# Mutating a nanobody against an archaeal plasmid stabilization protein

The starting design was a 125-residue nanobody modelled against a plasmid stabilization protein from Archaea.

Target sequence: MGYKVQLHTDVSKYLAKLAKDAPKDAERCRDALRELGRDPFTSRSGVDISPWQGEEFDYRIRVGRHRFGYRVDKDEKTVLVDAGRLK

Starting nanobody: QVQLVESGGGSVQAGGSLRLSCAASGKTSSIKTVGWFRQAPGKEREGVAALLIALNYTYYADSVKGRFTVSLDNAKNTVYLQMNSLKPEDTALYYCAATTEDLLESLEPENWDYWGQGTQVTVSA

Residues are numbered sequentially along each chain, not by an antibody scheme. The nanobody's CDR3 loop lay along a target strand, with D102 and L104 making backbone hydrogen bonds to the target's L7 and V5. The L104 side chain sat between that strand and the target helix carrying R30, L33 and R34. In CDR2, Y57 met the same helix, while L55 rested on another, at the target's L15 and A16.

All structures and outcomes here were computed, not measured in a lab.

Trial 1. The mutation W112->F shrank an aromatic CDR3 residue that had no steady contact with the target. The binding outlook was likely positive, and the variant became the current lead. F112 made no steady contact either, but the binder's E105 gained a salt bridge to the target's R34, so the smaller ring may have let the loop settle differently.

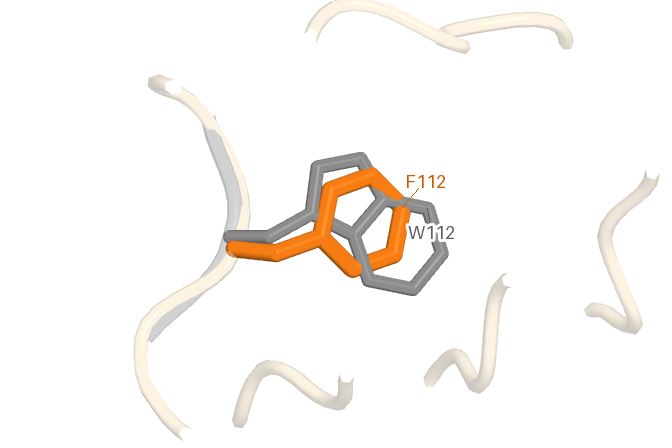
W112->F, with the old side chain gray and the new one orange; target residues are blue in close-ups, though none is near enough here. Here and below, any dashes link polar atoms that lie close in one sampled model; the text goes by what most predictions agree on, which may be fewer bonds.

Trial 2. L52->I changed a CDR2 leucine that only grazed the target's L7. The variant was predicted to bind less strongly and was dropped. I52 had no lasting contact. The binder's K32 gained a hydrogen bond to target T9, but E101 lost its salt bridge to target K4 and D102 its packing on L7. Branching nearer the backbone may have nudged CDR3.

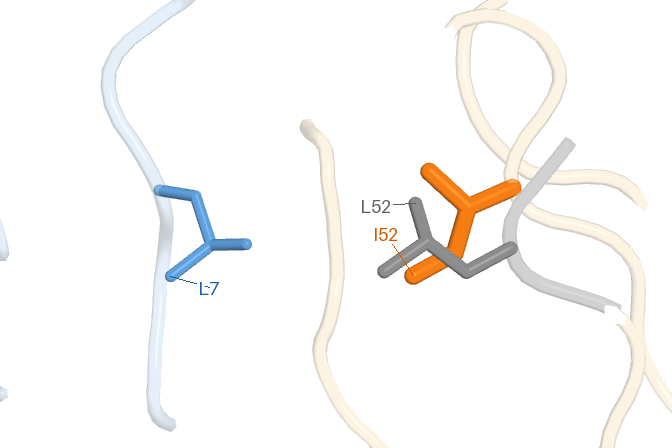
L52->I beside the target's L7.

Trial 3. S106->G removed a CDR3 side chain that brushed the target's K4. Predicted affinity was far higher, making this the current lead. G106 still only brushed K4, but the binder's Y57 and Y59 now rested against target R34, and L104 gained a backbone hydrogen bond to it. Glycine's flexibility probably allowed a closer fit to the helix.

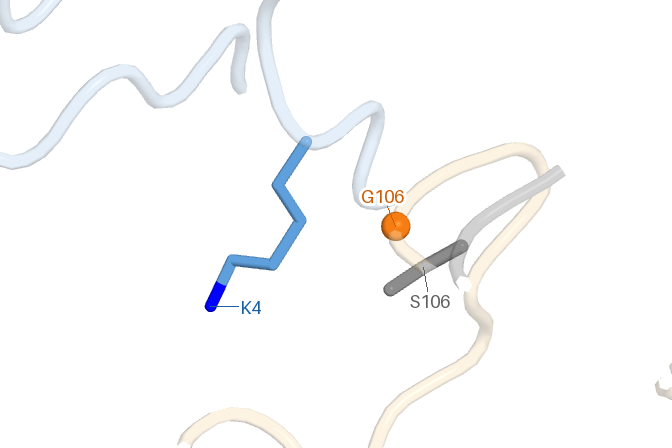
S106->G beside the target's K4.

Trial 4. L55->Q, Y57->W and L103->E came together. On the target, L55 had touched L15 and A16, Y57 had met R30 and R34, and L103 had covered K4 and Q6. The modelled complex was far weaker, and the lead stood. Q55 hydrogen-bonded to target S12, W57 left R34 for L15 and A26, and E103 hardly reached K4. The binder's D102 and L104 lost their backbone bonds to the strand, a plausible cause that cannot be assigned to one mutation.

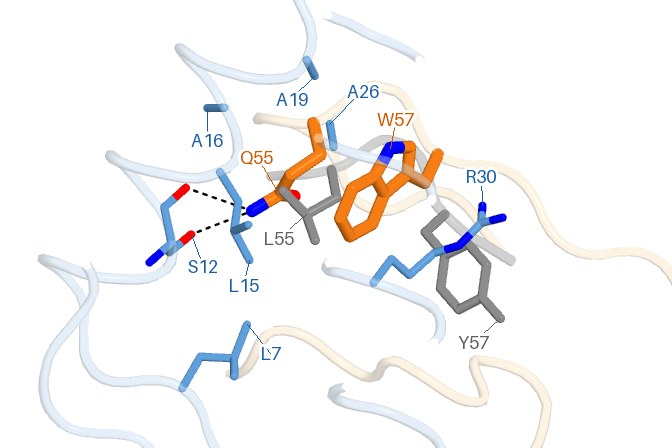
L55->Q and Y57->W among target residues including S12, L15, A16, A26 and R30.

Trial 5. Y57->F, E101->Q and E105->R replaced a tyrosine hydrogen-bonded to target R34 and glutamates paired with target K4 and R34, respectively. The set was predicted to raise binding, and all three entered the current lead. F57 stayed against R30 and R34, Q101 hydrogen-bonded to K4, and R105 reached the backbone of target Y3 and G37. These bonds may have outweighed the lost salt bridges, though no mutation was isolated.

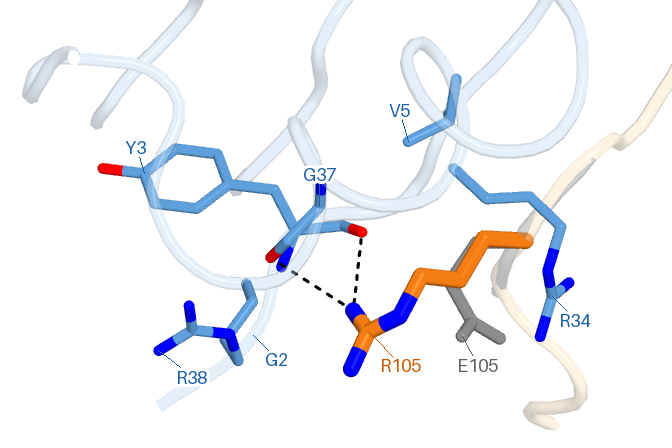
E105->R with the target's Y3, V5, R34 and G37 among its neighbours.

Trial 6. L55->R, F57->H and L104->V altered the contact with target L15 and A16, the ring against R30 and R34, and the leucine between strand and helix. Predicted binding worsened sharply, and the set was discarded. The nanobody could not be placed reliably, so there were no new contacts to read. Reducing hydrophobic packing at three sites was a possible cause.

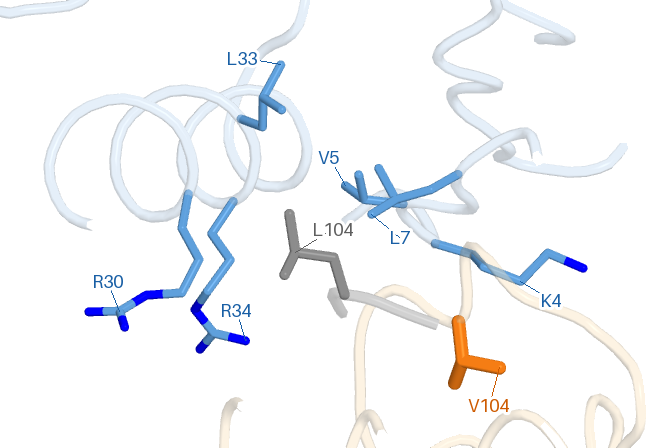
L104->V laid onto the earlier pose, near target V5, L7, R30, L33 and R34.

Trial 7. F57->M put a flexible chain in place of the ring lying against target R30 and R34. The computed outlook was strongly negative, so F57 stayed. No dependable pose emerged. Flat rings pack well against arginines, and methionine probably could not offer the same surface.

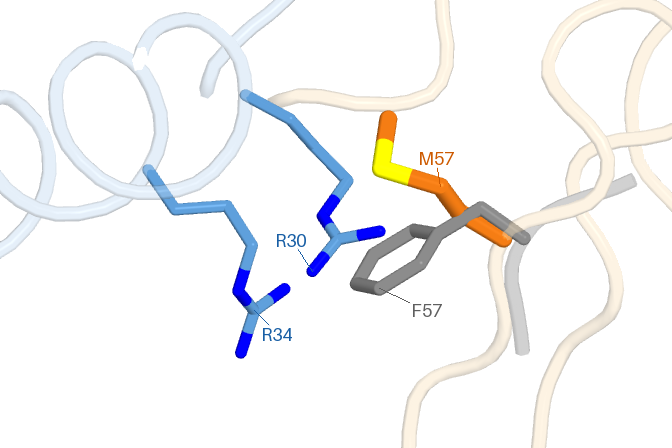
F57->M laid onto the earlier pose, beside target R30 and R34.

Trial 8. R105->F replaced the arginine that bonded to the backbone of target Y3 and G37. This binder was expected to bind less strongly and was set aside. F105 kept the main-chain bond to target V5 and lay against V5, R34, G37 and R38. That packing apparently did not repay the loss of arginine's hydrogen bonds.

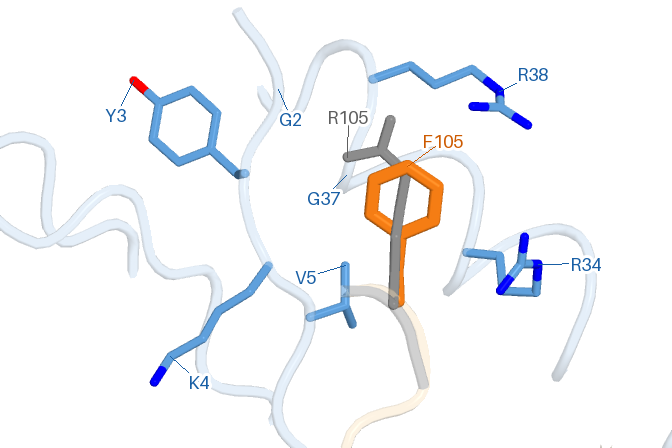
R105->F near the target's Y3, V5, R34, G37 and R38.

Trial 9. L55->W, F57->Y and R105->Q changed residues that touched, in turn, target L15 and A16, R30 and R34, and Y3, V5 and G37. Modelled affinity was far lower than that of the lead, which was kept. W55 spread onto target L7, S12 and R30, Y57 kept the ring's contacts, and Q105 traded the Y3 and G37 bonds for one to R34. That trade or tryptophan's bulk may have been responsible.

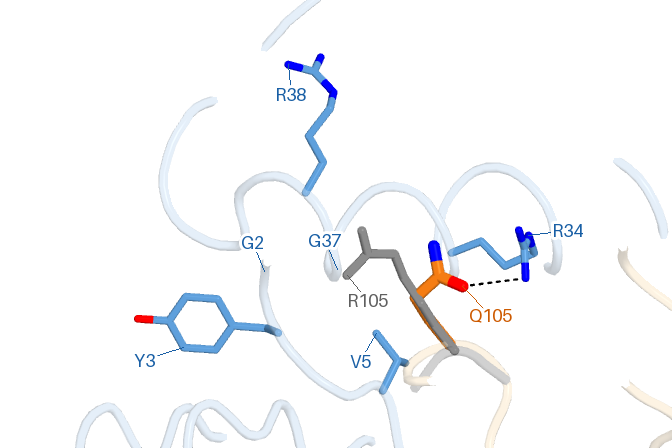
R105->Q near the target's Y3, V5, R34 and G37.

Trial 10. A54->G, L55->G and D102->L were combined. A54 had skimmed target S12 and A16, L55 had covered L15 and A16, and D102 had bonded to L7 and S12. The predicted complex was much weaker, and none was retained. With no trustworthy pose, the cause was unclear: paired glycines could loosen CDR2, and a leucine side chain cannot hydrogen-bond to S12.

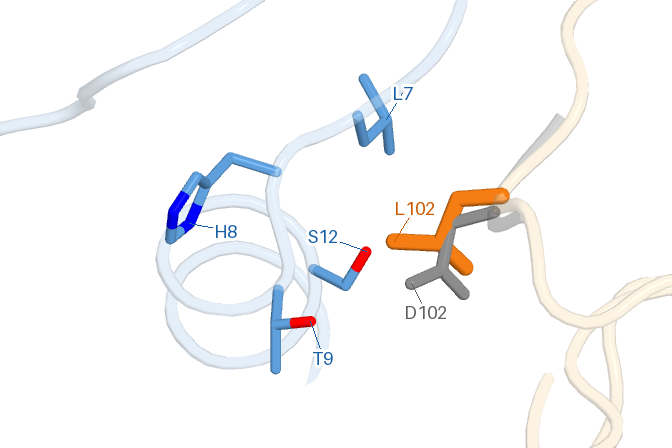
D102->L laid onto the earlier pose, with target L7, H8, T9 and S12.

Trial 11. F57->L exchanged the ring on target R30 and R34 for a branched hydrophobic side chain. It was predicted to lower binding greatly, and the lead was unchanged. L57 reached only R30, while the binder's L104 lost its R30 contact and R105 picked up R34. Together with the methionine result, this suggested that the site needed a ring's shape as well as hydrophobicity.

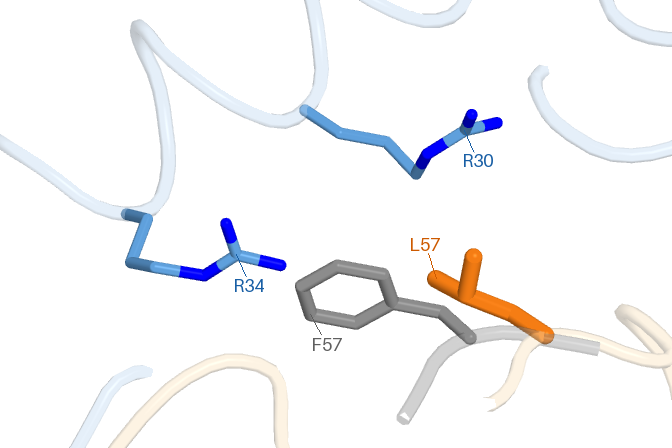
F57->L beside the target's R30 and R34.

Trial 12. F57->Y, R105->E and N111->D altered the ring on target R30 and R34, the arginine reaching Y3 and G37, and an asparagine against K4. Computed binding worsened, and the lead stood. Y57 hydrogen-bonded to R34, and E105 and D111 formed salt bridges with R34 and K4, but the Y3 and G37 bonds disappeared. Charge pairs must compete with water and may have been worth less than what they replaced.

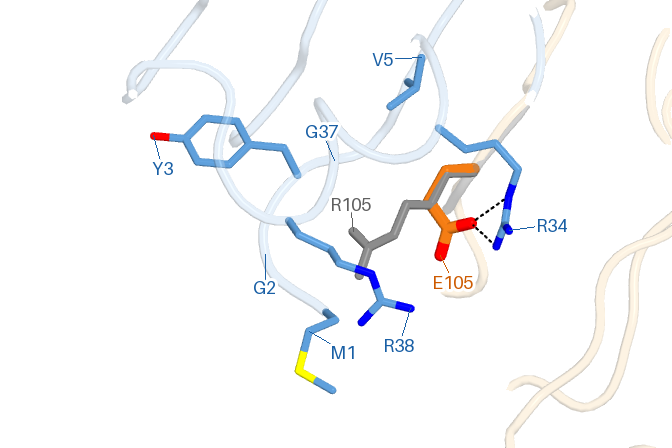
R105->E near the target's Y3, V5, R34 and G37.

Trial 13. Y59->T shortened a CDR2 residue that leaned on target R34. The binding outlook was likely negative, so Y59 remained. T59 still touched R34, and the contacts alone did not explain the drop. A broad ring may simply cover the arginine better.

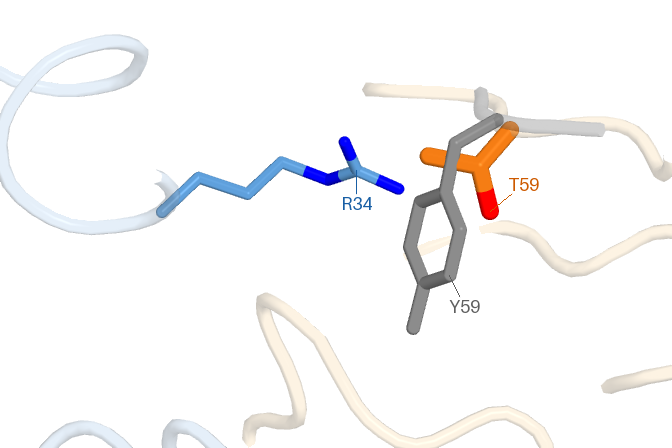
Y59->T beside the target's R34.

Trial 14. L52->W, L55->M and D102->S changed a marginal contact with target L7, the packing on L15 and A16, and the residue bonded to L7 and S12. The variant was predicted to bind far less strongly and was not kept. Its position on the target was uncertain. Crowding by tryptophan or loss of the aspartate could have contributed, but the effects were inseparable.

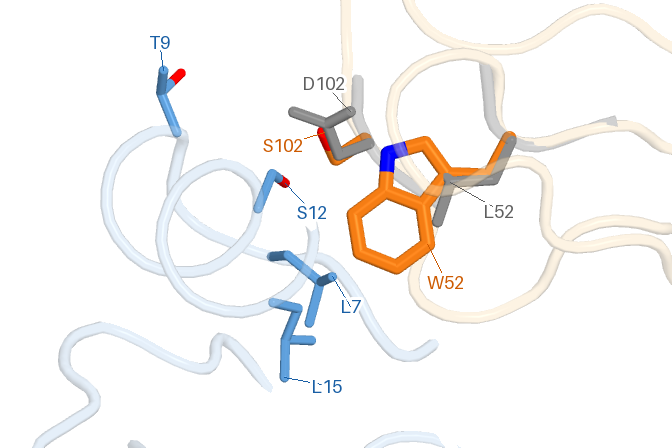
D102->S and L52->W laid onto the earlier pose, with target L7, T9, S12 and L15.

Trial 15. L104->Q placed an amide where leucine had nestled among target V5, L7, R30, L33 and R34. Predicted affinity was far lower, and the leucine stayed. No reliable binding pose was found. A polar group probably could not satisfy its hydrogen bonds in this largely greasy pocket.

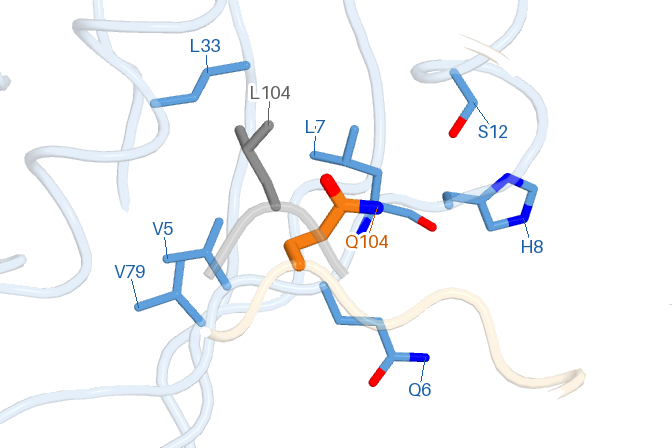
L104->Q laid onto the earlier pose, near target V5, L7, L33 and V79.

Trial 16. Y59->W enlarged the ring resting on target R34. The modelled complex was about as tight as before, and the lead kept its tyrosine. W59 still lay against R34, suggesting that either ring could serve. The binder's L104 lost its contact with target R30 at little apparent cost.

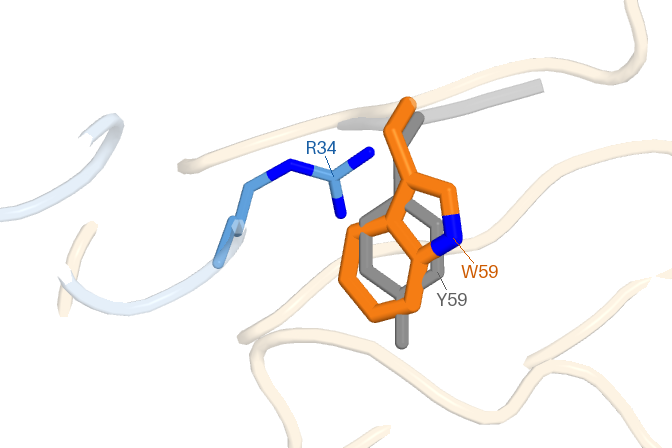
Y59->W beside the target's R34.

The best design was the lead from trial 5, carrying Y57->F, E101->Q, E105->R, S106->G and W112->F. It had a confidently modelled interface and was predicted to bind far better than the start.

Final nanobody: QVQLVESGGGSVQAGGSLRLSCAASGKTSSIKTVGWFRQAPGKEREGVAALLIALNFTYYADSVKGRFTVSLDNAKNTVYLQMNSLKPEDTALYYCAATTQDLLRGLEPENFDYWGQGTQVTVSA

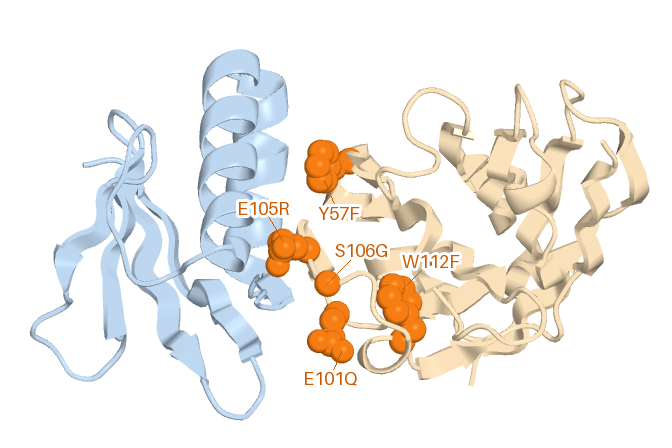
The final complex, with the target pale blue, the binder pale orange and side chains that differ from the start as orange spheres.

For this target, the predictions favored a CDR3 that paired its backbone with the target strand at V5 and L7, through binder positions 102, 104 and 105. They favored leucine at 104 for the hydrophobic pocket and arginine at 105 to reach the target backbone. Glycine at 106 and phenylalanine at 112 helped, apparently indirectly. The binder's Q101, L103 and N111 covered target K4, while D102 bonded to target S12.

In CDR2, the predictions favored rings against the target's arginines: phenylalanine at 57 on R30 and R34, and tyrosine or tryptophan at 59 on R34. Leucine remained the safer choice at 52 and 55, although 55, like 102 and 103, was only changed alongside other positions. They argued against non-aromatic residues at 57 or 59, a polar side chain at 104, and adding acids merely because the target's surface offered lysine and arginine.